# Minibinder substitutions against an Aphidini ubiquitin-like protease domain

The target was the ubiquitin-like protease family profile domain-containing protein from Aphidini.

Target sequence: MDISNQNQQYYLNDAVINDYMQLINTHYGSDVYVFDTFFYLNLCARGFDSVKRWARKIDLFSKKKLMFPINLKSISHWVLVCADLETKELKYLDSLHGYNINVQLKLFEYLRKIHMERVGTPFCTDQWNLKQLDNTLVPKQSNGYDCGVFVCTFAEYLARSATFNFAQSNMQWFRNLITYELHKHKIVPVDVDGDEIESFIRNVLNGQ

Starting binder sequence: MSEEVYEYIKKIAKKSKNIDEYSKYFRKEIKSLSPEEKSLVLDKYGDSTDEAWDAAIKLVKEFNK

The two are predicted to dock like this:
């Protein structure tokens, strides 16, 4: 059966990922804040001063987790960094099982500077662990285009403190769910009726 | 970049076969420092993050040519 999977195998762009991260902020905002997909680009290109007012209305350090979707431009690859403020771990999540300490170090320096800017006291540098999770704990992508789906799913799971229980074989489901959630403008329960989501996806593809 | 940060980067680069391995060793080295040493290294590193990364790439290549 030739299905619409070919259209859904495409790389998710920064706007789609950003829109999804805003749904996470809306739904889970009491516990988490997810930065805009353009934040890291601005931090790298123009330094701390260019982003020091970013999310200035959000009480960043009252959250349990701060999350950063990161595009590794040189390889067109999305990863997620999660600052767990409760455990003081800066976690690097890469569905290709790569590791880039520079991304973590740049974000750690941002946290140190923004803490002084917003709170007025030194960041507790000595208590933090720049962490890469064991590869057995991070679901692995097996194609070249699903990294955005992995990043969105990592973020949604972390936002509700859920243990990762998915694999590459689930990415088509999550891609459909994300599409549905973007259309509805809200996060929906993971146990939502799959027939409802499938019916919606078919209507979107036919009714364009 | 401070000489202290450069010597720290050089120490890690000497034992690294590539930049991925450098990243893993950097994290391990930071974790092994006393709390005071960790704060000092990360504070000084933060002022030169891009310069330090470029230096690490060059050093890893030099030590493995």

All structures and binding effects described here were predicted by computer rather than measured.

## R27K

Judged against the starting design, which served as the first parent, the R27K mutant's predicted hold on the target was looser. Arg27, in the binder's helix 2, had rested against the target's Tyr99, Leu130 and Lys131. Lysine kept the positive charge but lacked the flat guanidinium group, and the mutant could not be placed reliably. Charge alone did not seem to preserve the fit.

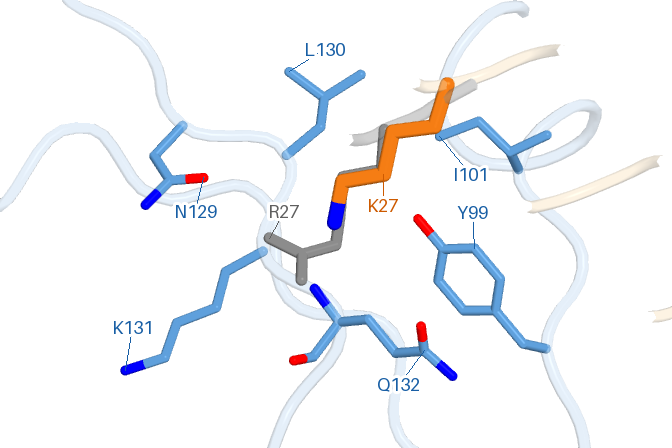
R27K near the target's Tyr99, Leu130 and Lys131, with the old side chain in gray, the new one in orange and target residues in blue. Each close-up shows one of several predicted models, with close polar atoms joined by dashes; some don't hold up in repeat predictions, and the text doesn't count them.

## L42Q

Next came L42Q, which was predicted to hurt binding badly. Leu42, in binder helix 3, had packed against the target's Phe108 and Thr125. With glutamine there, no dependable binding arrangement emerged. A polar amide was probably a poor replacement for a hydrocarbon side chain against the aromatic ring.

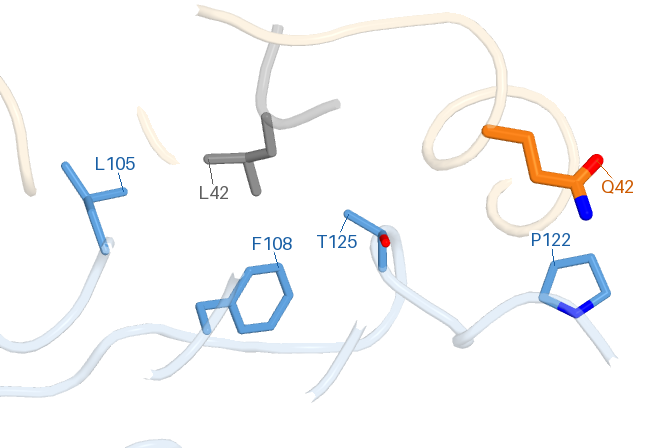
L42Q laid onto the parent's pose, near the target's Leu105, Phe108 and Thr125.

## D20I

With D20I, the binder was predicted to hold the target far less firmly. Asp20, in binder helix 2, had only grazed the target's Tyr99, yet the mutant's position on the target became uncertain. So faint a contact did not explain the loss, although a branched, nonpolar side chain may have been unsuited to a site that preferred a polar one.

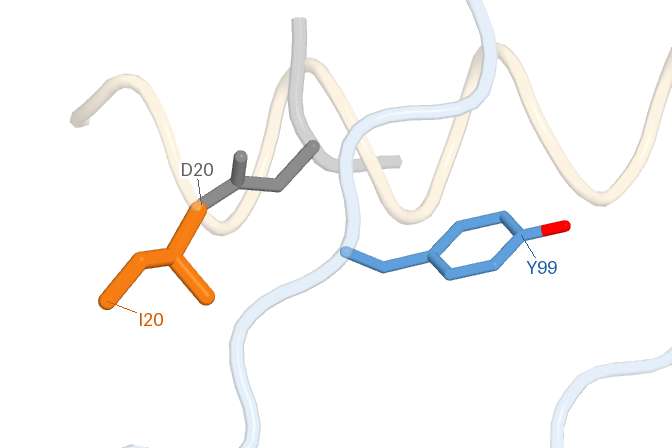
D20I beside the target's Tyr99.

## S23A and P35L

Compared with the parent, the S23A and P35L double mutant had a much looser predicted hold. Ser23, in binder helix 2, had packed against the target's Tyr99 and Ile101 and hydrogen-bonded to the Ile101 backbone. Pro35, in binder helix 3, had lain against the target's Asp126.

The mutant had no well-defined pose. Alanine removed a hydroxyl, while leucine replaced a compact ring with a bulkier side chain, and either could have been responsible.

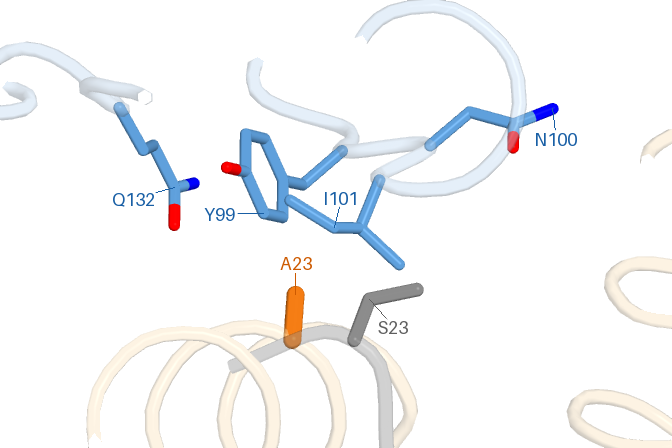
S23A near the target's Tyr99, Asn100 and Ile101.

## R27F

The R27F substitution was predicted to hurt binding. It exchanged the binder's flexible arginine, which had reached the target's Tyr99, Leu130 and Lys131, for a rigid ring, and the resulting complex was too uncertain to assign contacts. Phenylalanine can stack with tyrosine, but its bulk may have been hard to accommodate here.

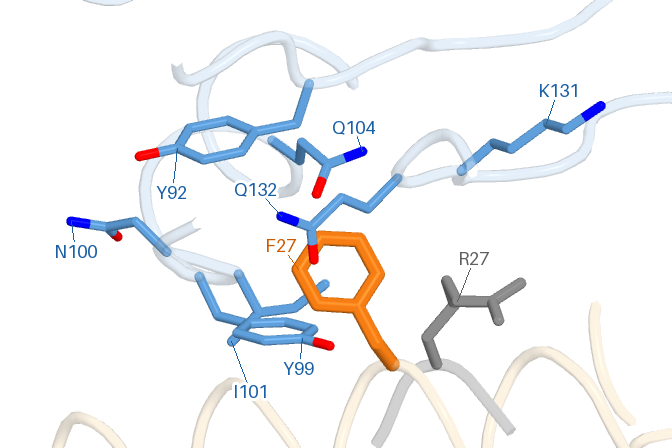
R27F near the target's Tyr99, Ile101, Lys131 and Gln132.

## K38Q

With K38Q, the binder held the target much less firmly in the prediction. Lys38, in binder helix 3, had made a hydrogen bond to the backbone of the target's Trp128. Glutamine can also donate hydrogen bonds, but it is shorter and uncharged, and the mutant found no convincing placement. The contact may have depended on lysine's reach or its charged tip.

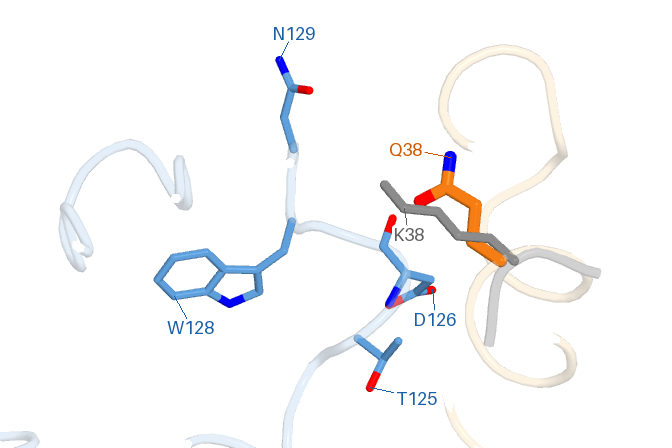
K38Q laid onto the parent's pose, near the target's Asp126, Trp128 and Asn129.

## D50M and W53L

Judged against the parent, the predicted hold of the D50M and W53L mutant was far looser. Both positions lay in binder helix 4. Asp50 had formed a salt bridge with the target's Lys106, and Trp53 had covered the target's Asn100, Ile101 and Asn102.

Methionine could not supply the charge, leucine offered less surface than the indole ring, and the binding arrangement was left unresolved. The effects of the two substitutions could not be separated.

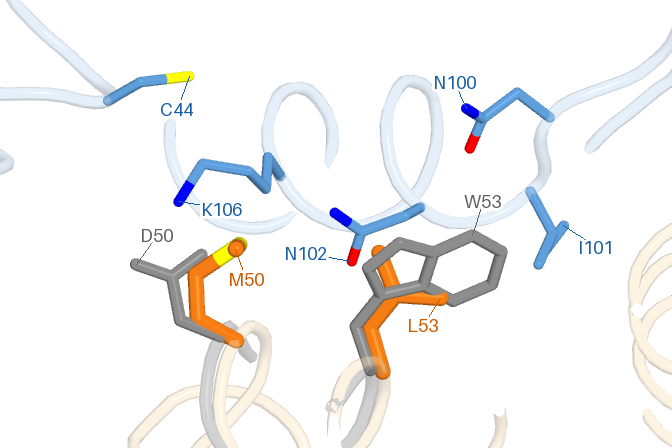
D50M and W53L laid onto the parent's pose, near the target's Asn100, Ile101, Asn102 and Lys106.

## D43W

Turning to D43W, the prediction was that it hurt binding. Asp43, in binder helix 3, had packed against the target's Arg112 and formed a salt bridge with it. Tryptophan can lie against an arginine, but no trustworthy pose showed it doing so. Loss of the charge pair, added bulk or both may have accounted for the decline.

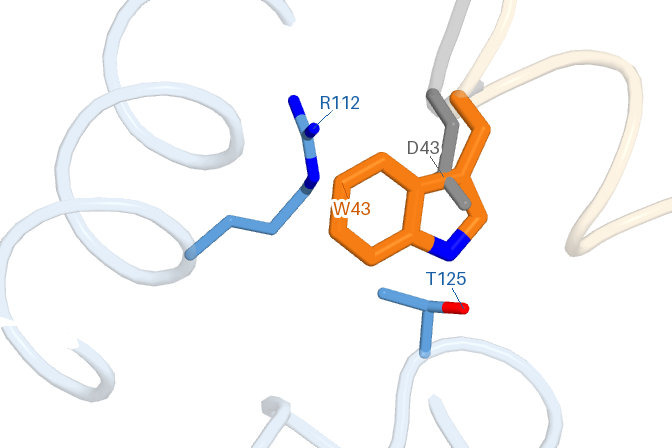
D43W near the target's Arg112 and Thr125.

## K38R

With K38R, the binder was expected to hold the target far less firmly. Arginine retained the charge of the binder's Lys38, but the model could not settle on a placement, leaving no evidence that the hydrogen bond to the target's Trp128 backbone survived. Together with K38Q, this suggested that the site needed lysine's particular combination of length and a small charged tip.

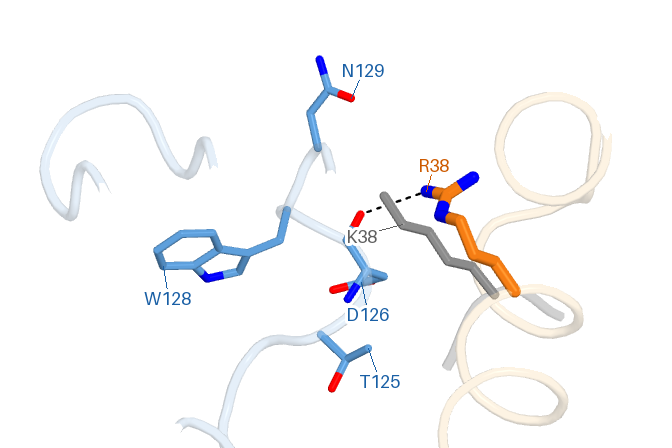
K38R near the target's Thr125, Asp126, Trp128 and Asn129.

## R27Q

Relative to the parent, the R27Q mutant's predicted hold was firmer. Like the arginine before it, the binder's Gln27 packed against the target's Tyr99. It gave up the packing with Leu130 and Lys131 and instead hydrogen-bonded to the Leu130 backbone. A shorter, neutral side chain may have sat more easily near the positive Lys131.

Elsewhere, the binder's Asp20 gained contact with the target's Gly98 and a hydrogen bond to the Tyr99 backbone. The binder's Asp47 also no longer sat close to the target's similarly charged Glu109. This mutant became the parent.

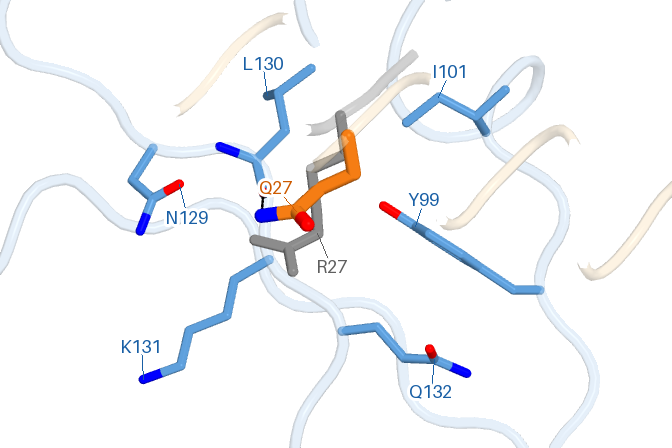
R27Q near the target's Tyr99, Leu130 and Lys131.

## S23A and K24R

The pairing of S23A and K24R was predicted to hurt binding severely. In the parent's helix 2, Ser23 had packed against the target's Tyr99 and Ile101 and hydrogen-bonded to the backbone of both, while Lys24 had leaned on Tyr99. The mutant could not be positioned with any certainty.

Both mutants containing S23A fared badly, which pointed toward the serine hydroxyl. However, S23A was never tested alone, and the larger tip of Arg24 may have contributed.

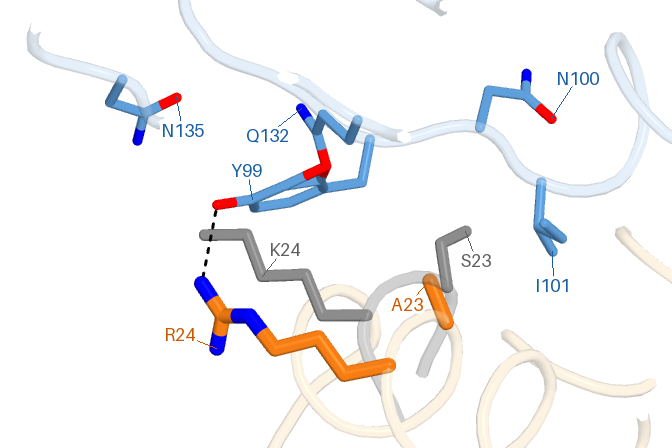
S23A and K24R near the target's Tyr99, Asn100 and Ile101.

## D20Q

With D20Q, the binder held the target more firmly in the model. The binder's Gln20 kept the aspartate's packing against the target's Gly98 and its hydrogen bond to the Tyr99 backbone, and it added packing against Tyr99. The longer side chain probably reached further while retaining the polarity that isoleucine had lacked. D20Q was carried forward alongside R27Q.

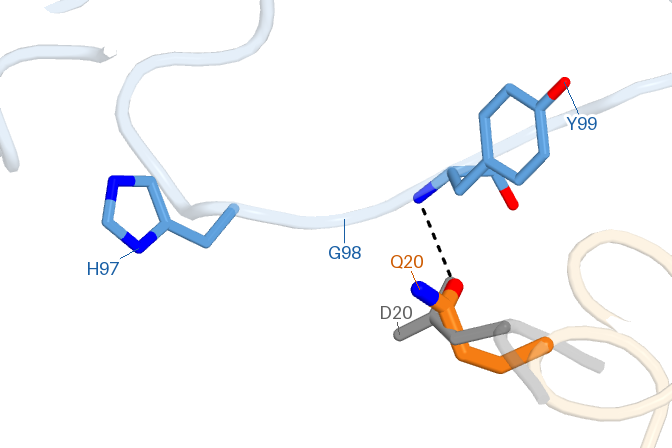
D20Q near the target's His97, Gly98 and Tyr99.

## Q27L and I30L

Judged against the parent, the Q27L and I30L mutant had a firmer predicted hold. The binder's Leu27 stayed against the target's Tyr99 and traded glutamine's hydrogen bond to the Leu130 backbone for packing against that residue. Further along binder helix 2, Leu30 brushed the target's Leu130, whereas Ile30 had made no consistent contact. The binder's Ser39 also gained a hydrogen bond to the backbone of the target's Asp126.

The leucines plausibly suited the nonpolar surface around the target's Leu130, though neither could be credited individually. Both were kept in the new parent.

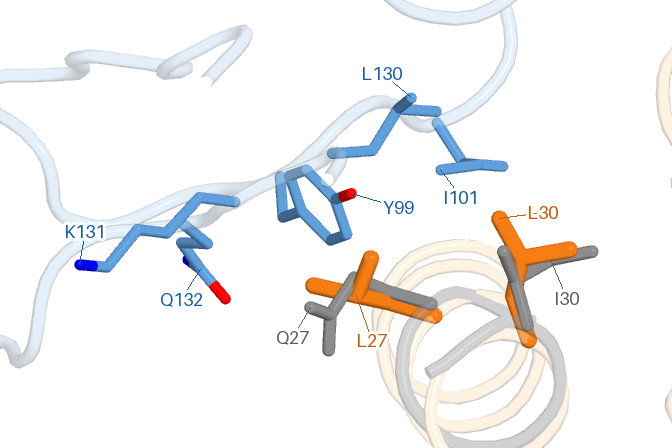
Q27L and I30L near the target's Tyr99, Ile101 and Leu130.

## W53R

As for W53R, it was predicted to hurt binding greatly. Trp53, in binder helix 4, had lain across the target's Asn100 and Asn102, and with arginine the complex had no reliable arrangement. A flexible, charged side chain probably could not replace the broad indole face. This agreed with the earlier W53L double mutant, but here the position was tested alone.

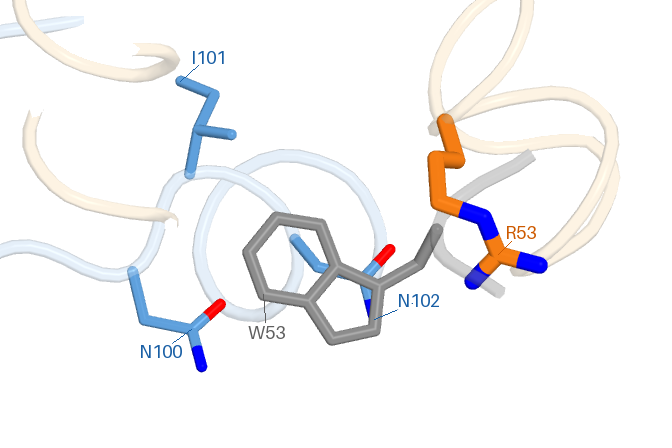
W53R laid onto the parent's pose, near the target's Asn100, Ile101 and Asn102.

## D43E and D47G

With D43E and D47G, the binder was predicted to hold the target much less firmly. The binder's Asp43 had formed a salt bridge with the target's Arg112, while Asp47, in the loop after binder helix 3, had again been near the target's negatively charged Glu109.

The binder shifted on the target, neither new residue made a lasting contact, and its Ser39 lost the hydrogen bond to the target's Asp126 backbone. Any relief from removing the like charge was apparently outweighed. Glutamate's extra length or glycine's flexibility could have caused the shift.

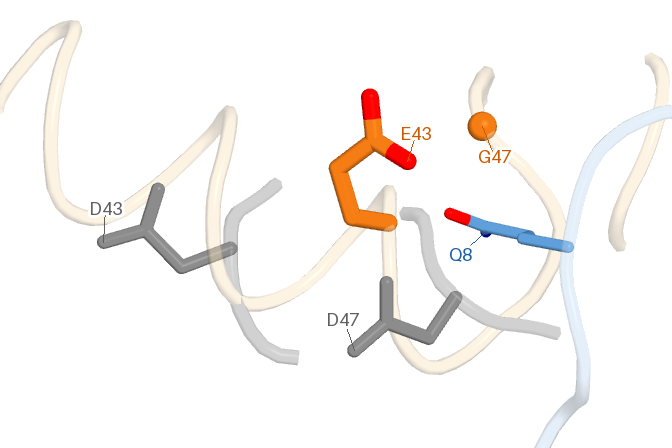
D43E and D47G with the parent laid onto the new pose, shown with the target's Gln8.

## L27A

Compared with the parent, the L27A mutant's predicted hold was neither clearly firmer nor looser. The binder's Ala27 still touched the target's Tyr99 but no longer reached Leu130. The binder's Gln20 picked up a Tyr99 contact that this parent lacked, and its Pro35 packed against the target's Asp126. Meanwhile, its Lys38 and Ser39 lost hydrogen bonds to the target's Asn129 and Asp126 backbone, respectively.

These changes may have balanced out, and leucine's extra packing at position 27 appeared dispensable. The parent was retained.

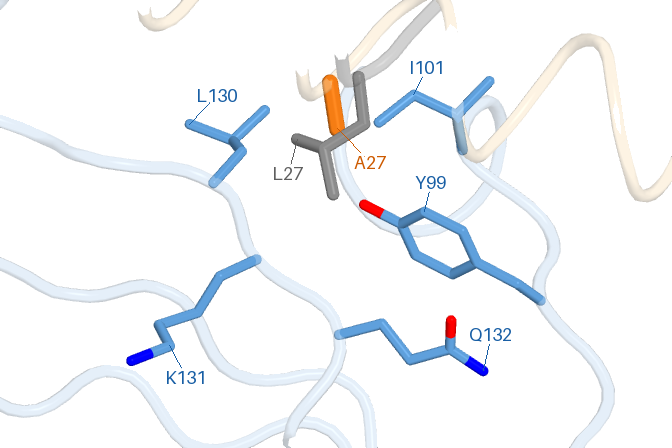
L27A near the target's Tyr99, Ile101 and Leu130.

## Final design

The best design carried D20Q, R27L and I30L relative to the start. It was predicted to bind far better than the starting binder, and its interface was modelled with confidence.

Final binder sequence: MSEEVYEYIKKIAKKSKNIQEYSKYFLKELKSLSPEEKSLVLDKYGDSTDEAWDAAIKLVKEFNK

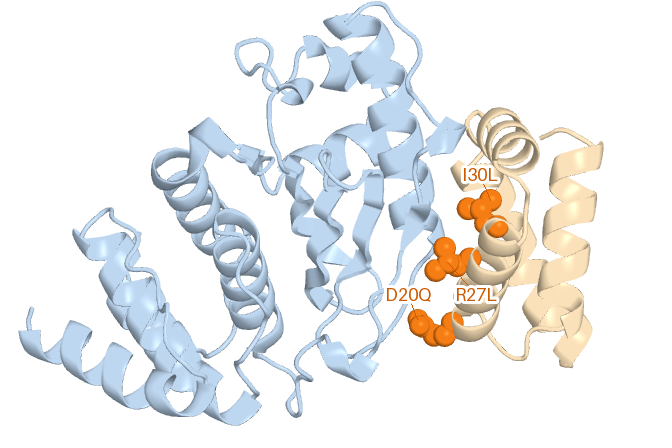
The final complex, with the target in pale blue, the binder in pale orange and the side chains that differ from the start as orange spheres.

## What the predictions favored

Along binder helix 2, the predictions favored polar residues facing the backbone of the target's Gly98 to Ile101 stretch. Glutamine was preferred at position 20, and serine was best left at 23. Position 27 suited a small or medium uncharged residue (glutamine, leucine or alanine), with Leu30 accompanying Leu27 near the target's Leu130.

In binder helices 3 and 4, they favored Lys38 toward the target's Asp126 and Trp128 backbone, hydrophobic Leu42 against Phe108, Asp43 opposite Arg112, and the broad ring of Trp53 over Asn100 and Asn102. The binder's Asp50 paired with the target's Lys106, although it was never changed alone. The binder's Tyr22, Phe26 and Tyr45 provided aromatic packing against the target's Ile101 and Leu105, but were not varied.

The binder substitutions to avoid, by these predictions, were isoleucine at 20, a positive or bulky aromatic residue at 27, a polar amide at 42, tryptophan at 43 and arginine at 53. Keeping the charge was no safeguard, since both R27K and K38R weakened predicted binding.